# Substitutions in a minibinder against ribosomal protein bS20

Target, small ribosomal subunit protein bS20 from Planctomycetota: MAHTKSALKRHRQSEKRNLRNRIAKSSVKSQIKKTLAAIEAGDLAMAKEAFRLATQQLDKAAKNRTIHPNEASRRKSRIARRIAALKK

Starting binder, 93 residues: GREELIEKIEEIFDEFMEFYYEVKEAKNLSEEEKEILREEFLEEEFKKVFGGVMNTVEILLAVDTFLDLVDQYLEGKLSKEEVIEEMVDDLLD

Structure prediction before any mutation:
Amino acid sequence: MAHTKSALKRHRQSEKRNLRNRIAKSSVKSQIKKTLAAIEAGDLAMAKEAFRLATQQLDKAAKNRTIHPNEASRRKSRIARRIAALKK
Amino acid sequence: GREELIEKIEEIFDEFMEFYYEVKEAKNLSEEEKEILREEFLEEEFKKVFGGVMNTVEILLAVDTFLDLVDQYLEGKLSKEEVIEEMVDDLLD
């Protein structure tokens, strides 16, 4: 009986984490899209600010293990390169 | 539908993986140059397949997502089928 109650508690926590993860991932995706849009528009100032916000969300998601830290690192690296190309 | 998307993504995956290993074996390219070539390849493939229904920003976002899924495949965390299913789910979302 104790194992069954523990199993039910773990299941509820897993569902709650899954919802939080989906919301966090959707927020990260939206901010990355805004950053890419600013880059495509050639707006360096907007791209830098959008990237700062995307970085904050990627780092938070990695800290919370919503995404793997390596994923956050790779996504930031790709976006940073695109912004660097705008300066030239 | 979904089945048509699965076929399109599988074709992109197969062509990309062939290109990935070809670029990996190139001897006169830095790692950054290899990454750029892979990104450009995917951008062109996604544009050819989805350019009629996705704008440039949506294509770039899809490529970024696909690259992450392929990274997980290369790390052994996802199967080929799982990469395709997750990419299709992302496109339908």

The site is mostly helical and strongly basic. One stretch of the target presents Lys29 and Lys33 around the nonpolar Ile32, Leu36 and Ala37, followed by Glu40. Another runs from His68, in a loop, through Glu71 to a cluster of arginines: Arg74, Arg75, Arg78, Arg81 and Arg82. The binder approaches mainly with helices 2 and 3, setting acidic side chains against the arginines and nonpolar ones against the patch around target Leu36.

All structures and binding effects described here are computed predictions, and none has been measured. Each candidate is made from and compared with the reference, the leading design at that point, which is initially the starting binder.

## K27Y/S30D/L74I

With K27Y/S30D/L74I, the modelled interaction gets weaker. Binder positions 27 and 30 lie in a loop and position 74 in helix 3, and none holds a steady contact with the target before or after. The contacts therefore do not explain the loss, and the candidate is dropped.

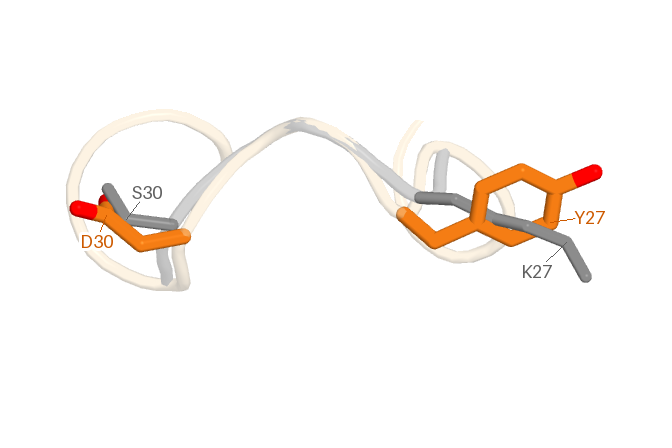
K27Y and S30D, with the old binder laid onto the new pose and no target residue near enough to draw; in close-ups, old side chains are gray, new ones orange and target residues blue. The close-ups each come from a single predicted structure, whose polar contacts are dashed; the discussion ignores those that don't recur across predictions.

## E58Y

E58Y makes the modelled interaction much weaker. In the reference, binder Glu58 in helix 3 only grazes target Lys33; with tyrosine there, the binder has no reliable placement. Losing a negative charge near a lysine, or adding a bulky ring, may be responsible, but so faint an original contact gives little to go on. Glu58 stays.

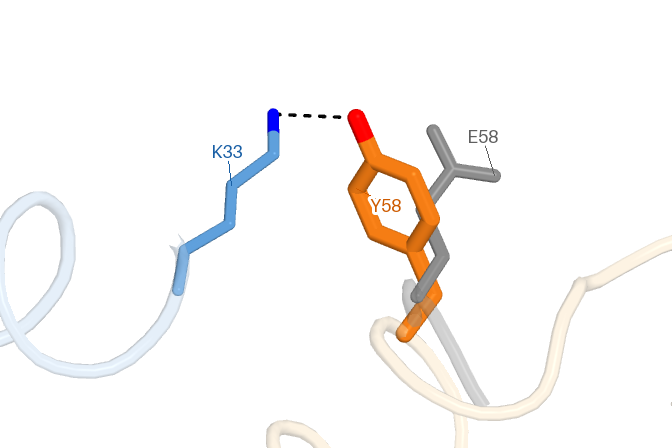
E58Y, shown with target Lys33.

## K77Y

K77Y leaves the modelled interaction essentially unchanged. Binder Lys77, in a loop, brushes target His68, and the tyrosine that replaces it finds no lasting partner. Neither side chain seems to contribute much in this setting, and the substitution is not adopted.

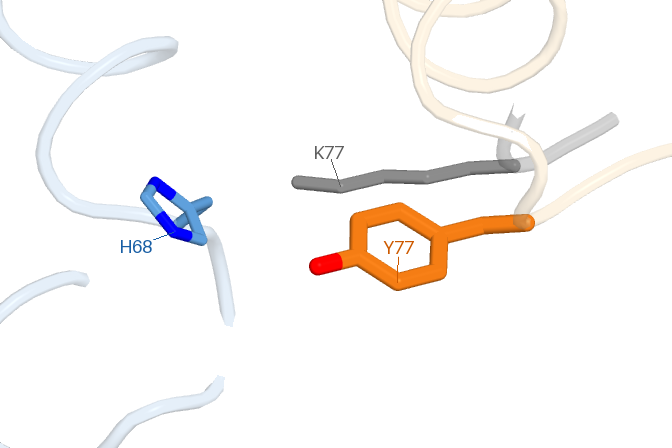
K77Y, shown with target His68.

## E35D

The candidate carrying E35D has a much weaker modelled interaction. Binder Glu35 in helix 2 forms a salt bridge with target Arg81, whereas Asp35 makes only a glancing contact with target Arg74. Binder Asp64 also loses its backbone hydrogen bond with target Arg78, and binder Glu75 its salt bridge to target Arg74, although binder Asp90 gains contact with target Lys29.

Aspartate keeps the charge but is one methylene shorter, so reach appears to matter here. Glu35 is retained.

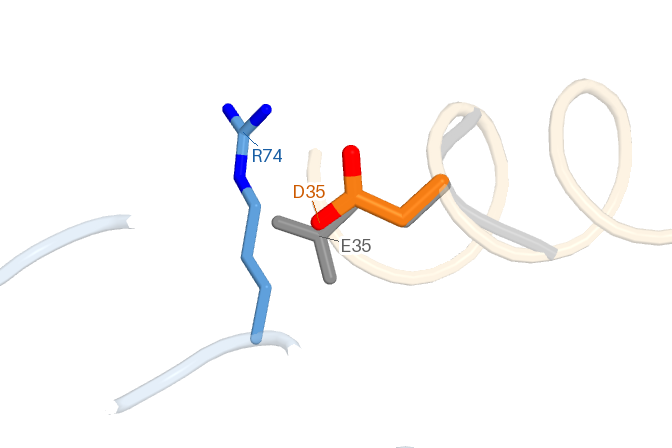
E35D with target Arg74, the old binder laid onto the new pose.

## L61K

L61K sharply weakens the modelled interaction. Binder Leu61 in helix 3 nestles among target Ile32, Leu36, Lys29 and Lys33, whose side chains all offer hydrocarbon surface. With Lys61, no dependable pose emerges. A positive charge is probably costly in a nonpolar patch flanked by lysines, and the reference keeps its leucine.

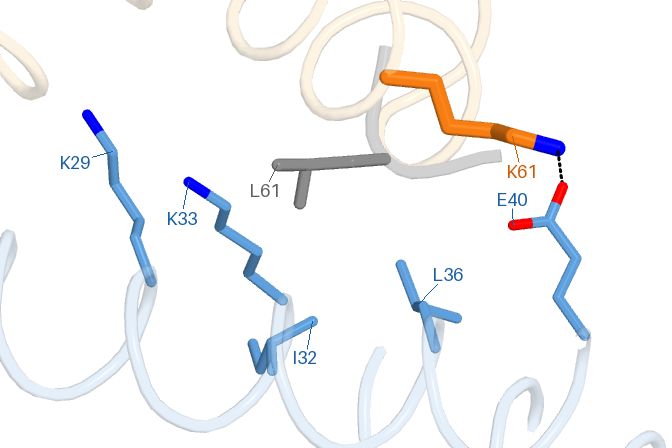
L61K, shown with target Lys29, Ile32, Lys33, Leu36 and Glu40.

## L67F

With L67F, the modelled interaction becomes far weaker. Binder Leu67 in helix 3 rests against target Arg78, but Phe67 lies against target Arg74 instead, and the salt bridge from binder Glu35 to target Arg81 disappears. The ring may be too large for the space beside Arg78, disturbing the fit along the arginines. It is not carried forward.

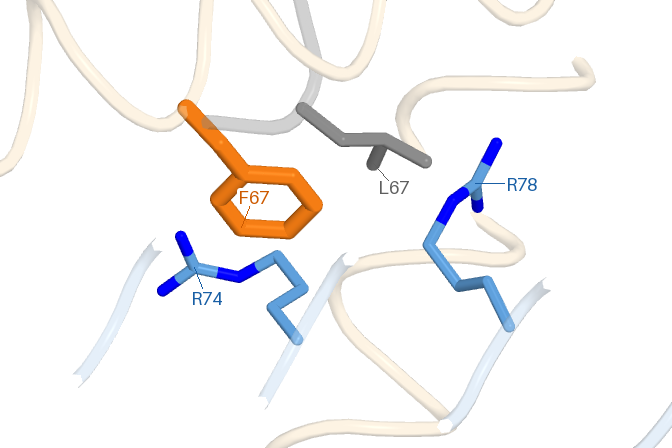
L67F, shown with target Arg74 and Arg78.

## L67I/D68S/K77Y

L67I/D68S/K77Y makes the modelled interaction stronger. Binder Ile67 preserves the contact that leucine made with target Arg78. Next to it in helix 3, binder Asp68 had a salt bridge to target Arg74 but also sat close to the like charge of target Glu71. Ser68 gives up that bridge and hydrogen-bonds to Glu71. In the loop, binder Tyr77 now settles against target His68.

Trading repulsion for a hydrogen bond is a plausible source of the gain, though this candidate cannot separate the three substitutions. All are carried into the new reference.

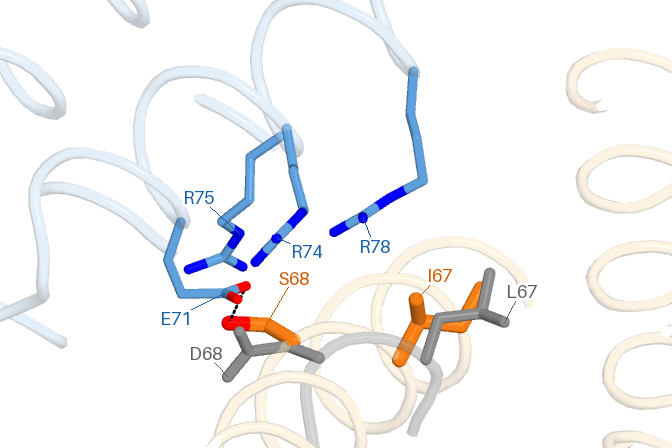
D68S and L67I, shown with target Glu71, Arg74, Arg75 and Arg78.

## F66L/Y77R/D90S

After F66L/Y77R/D90S, the modelled interaction is about as strong as before. Binder position 66 in helix 3 has no steady target contact with either side chain, and binder Arg77 leans on target His68 as the tyrosine did. In helix 4, binder Ser90 retains the backbone hydrogen bond with target Lys29 but loses the aspartate's salt bridge and packing. Binder Val57 picks up contact with target Lys33.

These positions seem tolerant, although opposing effects could be cancelling. The reference stands.

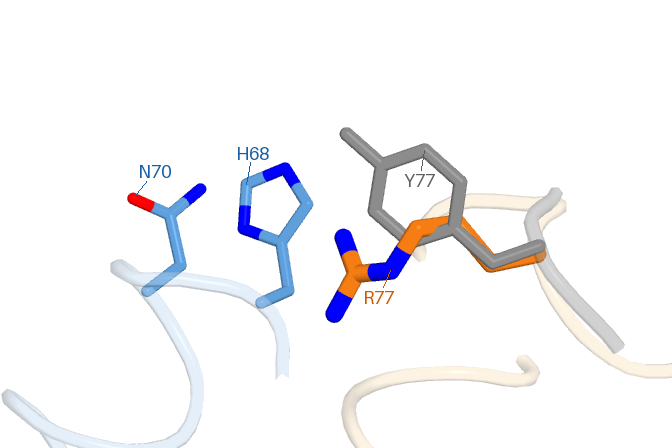
Y77R, shown with target His68 and Asn70.

## V57H/E75A/Y77S

The modelled interaction weakens greatly with V57H/E75A/Y77S. In the reference, binder Val57 in helix 3 sits against target Ala37 and Glu40, binder Glu75 pairs with target Arg74, and binder Tyr77 touches target His68. The candidate cannot be placed with confidence and is discarded. A larger, polar ring at position 57, a missing charge at 75 and a smaller side chain at 77 could each contribute.

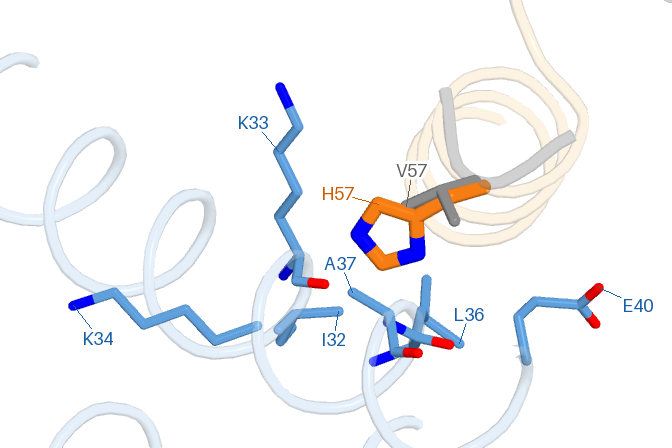
V57H, with the variant laid onto the earlier design's pose beside target Ile32, Lys33, Lys34, Leu36, Ala37 and Glu40.

## E43Q/V57E/D71K

E43Q/V57E/D71K gives a much weaker modelled interaction, with no trustworthy pose. The reference has salt bridges from binder Glu43 in helix 2 to target Arg82 and from binder Asp71 in helix 3 to target Arg78; Asp71 also lies against target Arg74.

The substitutions neutralize one acid, reverse the other, and put a carboxylate at binder position 57, near target Glu40. Each looks electrostatically unfavorable, but their shares cannot be separated. None is kept.

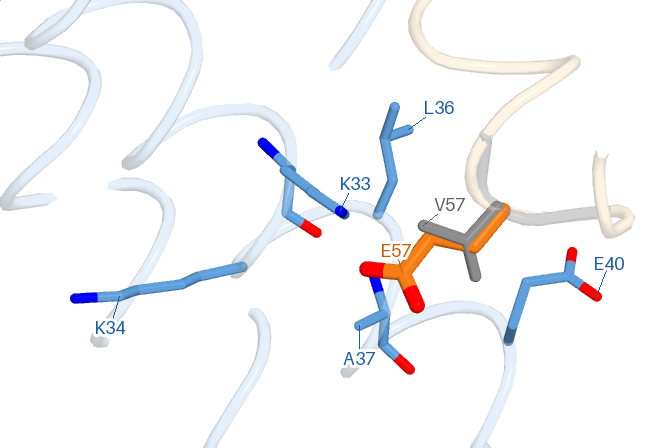
V57E, with the variant laid onto the earlier design's pose beside target Lys33, Lys34, Leu36, Ala37 and Glu40.

## T56N

With T56N, the modelled interaction gets stronger. Binder Thr56 in helix 3 simply rests against target Glu40, while Asn56 forms a hydrogen bond with it. Binder Leu60 also shifts its contact from Glu40 to target Leu36.

The amide probably supplies a better placed donor for the carboxylate, and the leucine gains a more suitable nonpolar neighbor. This candidate becomes the reference.

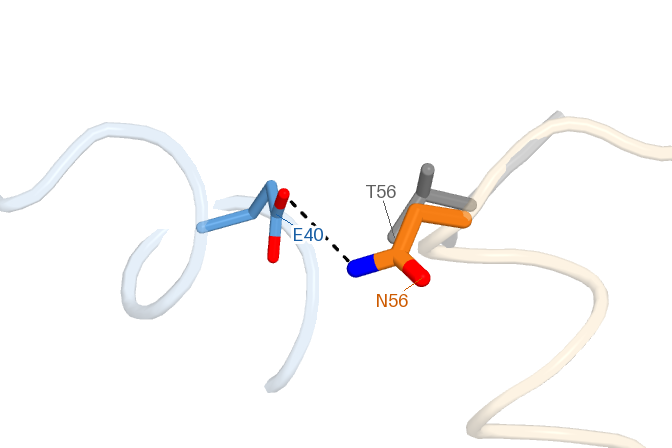
T56N, shown with target Glu40.

## S68D

S68D, which restores the starting residue, weakens the modelled interaction. Binder Ser68 hydrogen-bonds to target Glu71 and touches target Arg75. Asp68 replaces these contacts with a close approach between its own negative charge and that of Glu71, and binder Asp90 loses its packing against target Lys29.

This isolates position 68 and supports a role for serine in the earlier gain. Even on a basic surface, an acid can be a liability when its immediate neighbor is another acid. Ser68 remains.

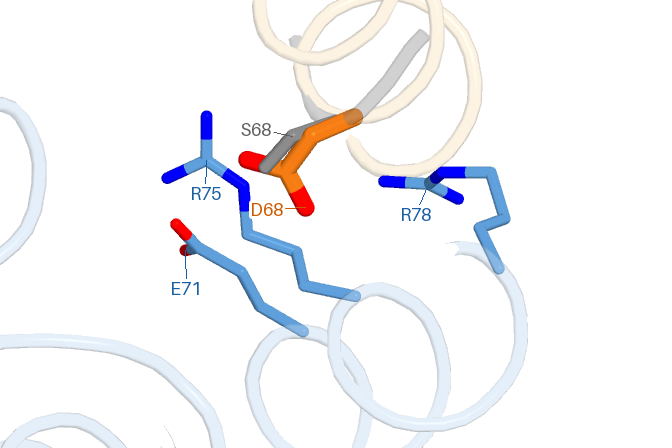
S68D, shown with target Glu71, Arg75 and Arg78.

## E43G/E58Y/Q72E

For E43G/E58Y/Q72E, the modelled interaction is far weaker. Binder Gly43 cannot make the glutamate's salt bridge to target Arg82, and binder Glu72 in helix 3 loses the glutamine's faint contact with target Glu71. Binder Tyr58 does lie against target Lys33 and hydrogen-bond to it, and binder Ser68 adds hydrogen bonds to target Arg75 and Arg78.

These additions do not rescue the candidate, which is dropped. E58Y was already damaging alone, and glycine may also destabilize helix 2, so the lost bridge cannot be assigned all the blame.

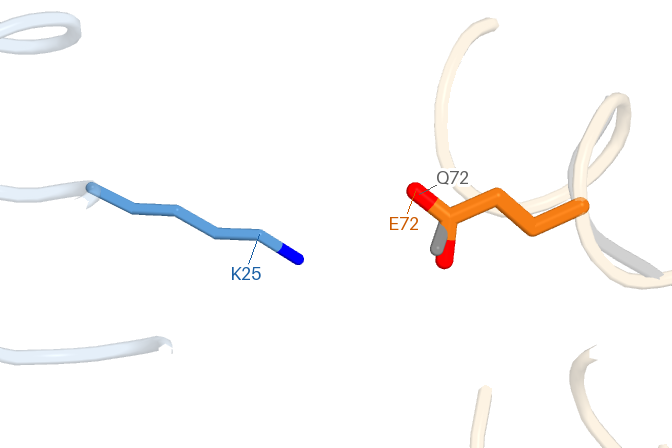
Q72E with target Lys25, the old binder laid onto the new pose.

## V57S

V57S yields a weaker modelled interaction. Binder Val57 spans target Leu36, Ala37 and Glu40; Ser57 still meets Ala37 and Glu40 but no longer reaches Leu36. The smaller, polar side chain probably covers less of the nonpolar patch. A preference for compact hydrocarbon would also fit the candidates with histidine or glutamate here, though those carried other substitutions. Valine stays.

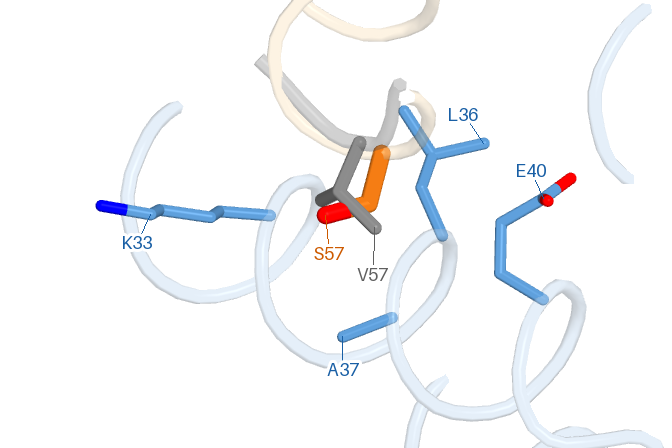
V57S, shown with target Lys33, Leu36, Ala37 and Glu40.

## D64W

Under D64W, the modelled interaction is much weaker. Binder Asp64 in helix 3 forms salt bridges with target Arg75 and Arg78, plus a backbone hydrogen bond with Arg78. Trp64 instead spreads across target Ile32, Leu36, Arg78, Ile79 and Arg82. Meanwhile, binder Glu35 loses its bridge to target Arg81, and binder Glu39 and Val57 lose their packing against target Arg78 and Ala37, respectively.

Broad nonpolar contact apparently cannot repay the loss of a well placed charge, and the indole may push neighboring residues out of register. Asp64 is retained.

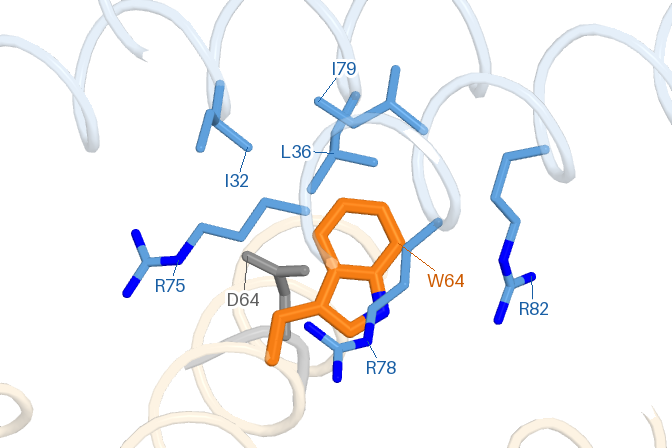
D64W, shown with target Ile32, Leu36, Arg75, Arg78, Ile79 and Arg82.

## L61F/I67L/S68D

Combining L61F/I67L/S68D makes the modelled interaction weaker. Binder Phe61 keeps contact with target Lys29, Ile32 and Lys33 but misses Leu36, while binder Leu67 meets target Arg78 as isoleucine did. Binder Asp68 bridges to target Arg74, again at the price of crowding target Glu71.

Elsewhere, binder Asn56 loses its hydrogen bond to target Glu40, and binder Tyr77 leaves target His68. Binder Val57 gains contact with target Lys33, and binder Asp93 a salt bridge to target Lys29. Since S68D is unfavorable alone, the effect of phenylalanine remains uncertain. The reference holds.

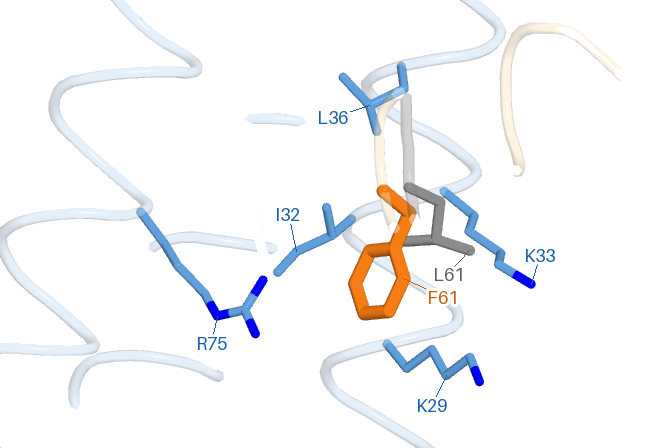
L61F, shown with target Lys29, Ile32, Lys33, Leu36 and Arg75.

## N56V/D64W/D71N

N56V/D64W/D71N greatly weakens the modelled interaction and leaves the pose unresolved. Binder Val56 has no side-chain donor for target Glu40. Binder Trp64 and Asn71 lack the charges that paired with target Arg75 and Arg78 from position 64, and with target Arg74 and Arg78 from position 71. D64W alone causes a large loss, so this discarded candidate says little about the other two substitutions.

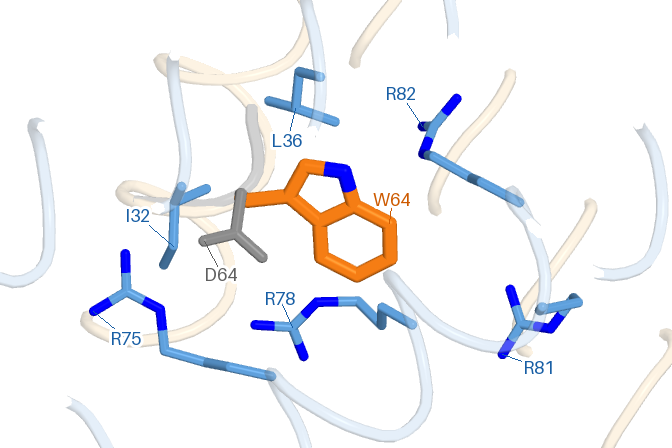
D64W, with the variant laid onto the earlier design's pose beside target Ile32, Leu36, Arg75, Arg78, Arg81 and Arg82.

## L61M

The modelled interaction gets weaker with L61M. Binder Met61 touches the same target residues as leucine: Lys29, Ile32, Lys33 and Leu36. However, binder Leu60 slips off target Leu36, and binder Asp90 no longer rests against target Lys29. Flexible, unbranched methionine may support the surrounding fit less well. Together with the lysine and phenylalanine candidates, this suggests that shape matters here as well as hydrophobicity, and Leu61 is kept.

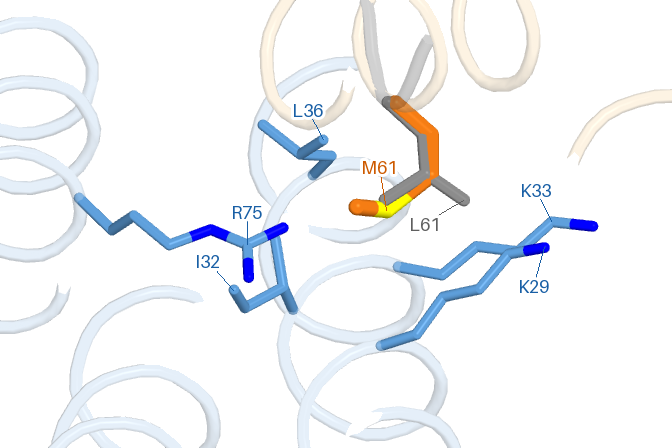
L61M, shown with target Lys29, Ile32, Lys33, Leu36 and Arg75.

## The final design and what the target wants

The best design overall carries T56N/L67I/D68S/K77Y. Its modelled interaction is much stronger than that of the starting binder, and its interface is predicted with confidence.

Final binder: GREELIEKIEEIFDEFMEFYYEVKEAKNLSEEEKEILREEFLEEEFKKVFGGVMNNVEILLAVDTFISLVDQYLEGYLSKEEVIEEMVDDLLD

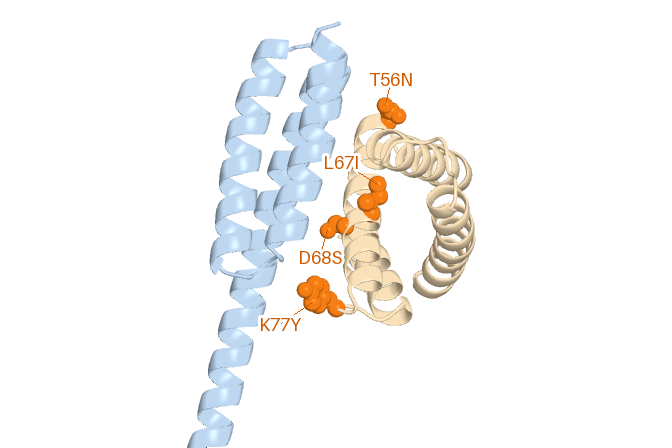
The whole final complex, with the target pale blue, the binder pale orange and side chains that differ from the start as orange spheres.

The predictions favor acidic side chains along the target's arginine cluster. Binder Glu35 and Glu39 pair with target Arg81, Glu43 with Arg82, Asp64 with Arg75 and Arg78, Asp71 with Arg74 and Arg78, and Glu75 with Arg74. The evidence is clearest for the full glutamate reach at position 35 and the small acid at 64; positions 43, 71 and 75 change only in combinations, and 39 is untested.

Against the patch around target Leu36, the predictions favor branched aliphatic side chains: binder Val57 and Leu61, with Leu60 alongside. Leucine or isoleucine suits binder position 67, next to target Arg78. Opposite the target's acids, neutral hydrogen-bond donors do best, with binder Asn56 facing Glu40 and binder Ser68 facing Glu71. Binder positions 77 and 90, by target His68 and Lys29, appear more permissive.

The predictions disfavor a positive charge at binder position 61, a negative one at 68, a small polar residue at 57, and the aromatic rings tried at 58, 64 and 67. Across this site, matching local charge and shape appears to matter more than adding contact area.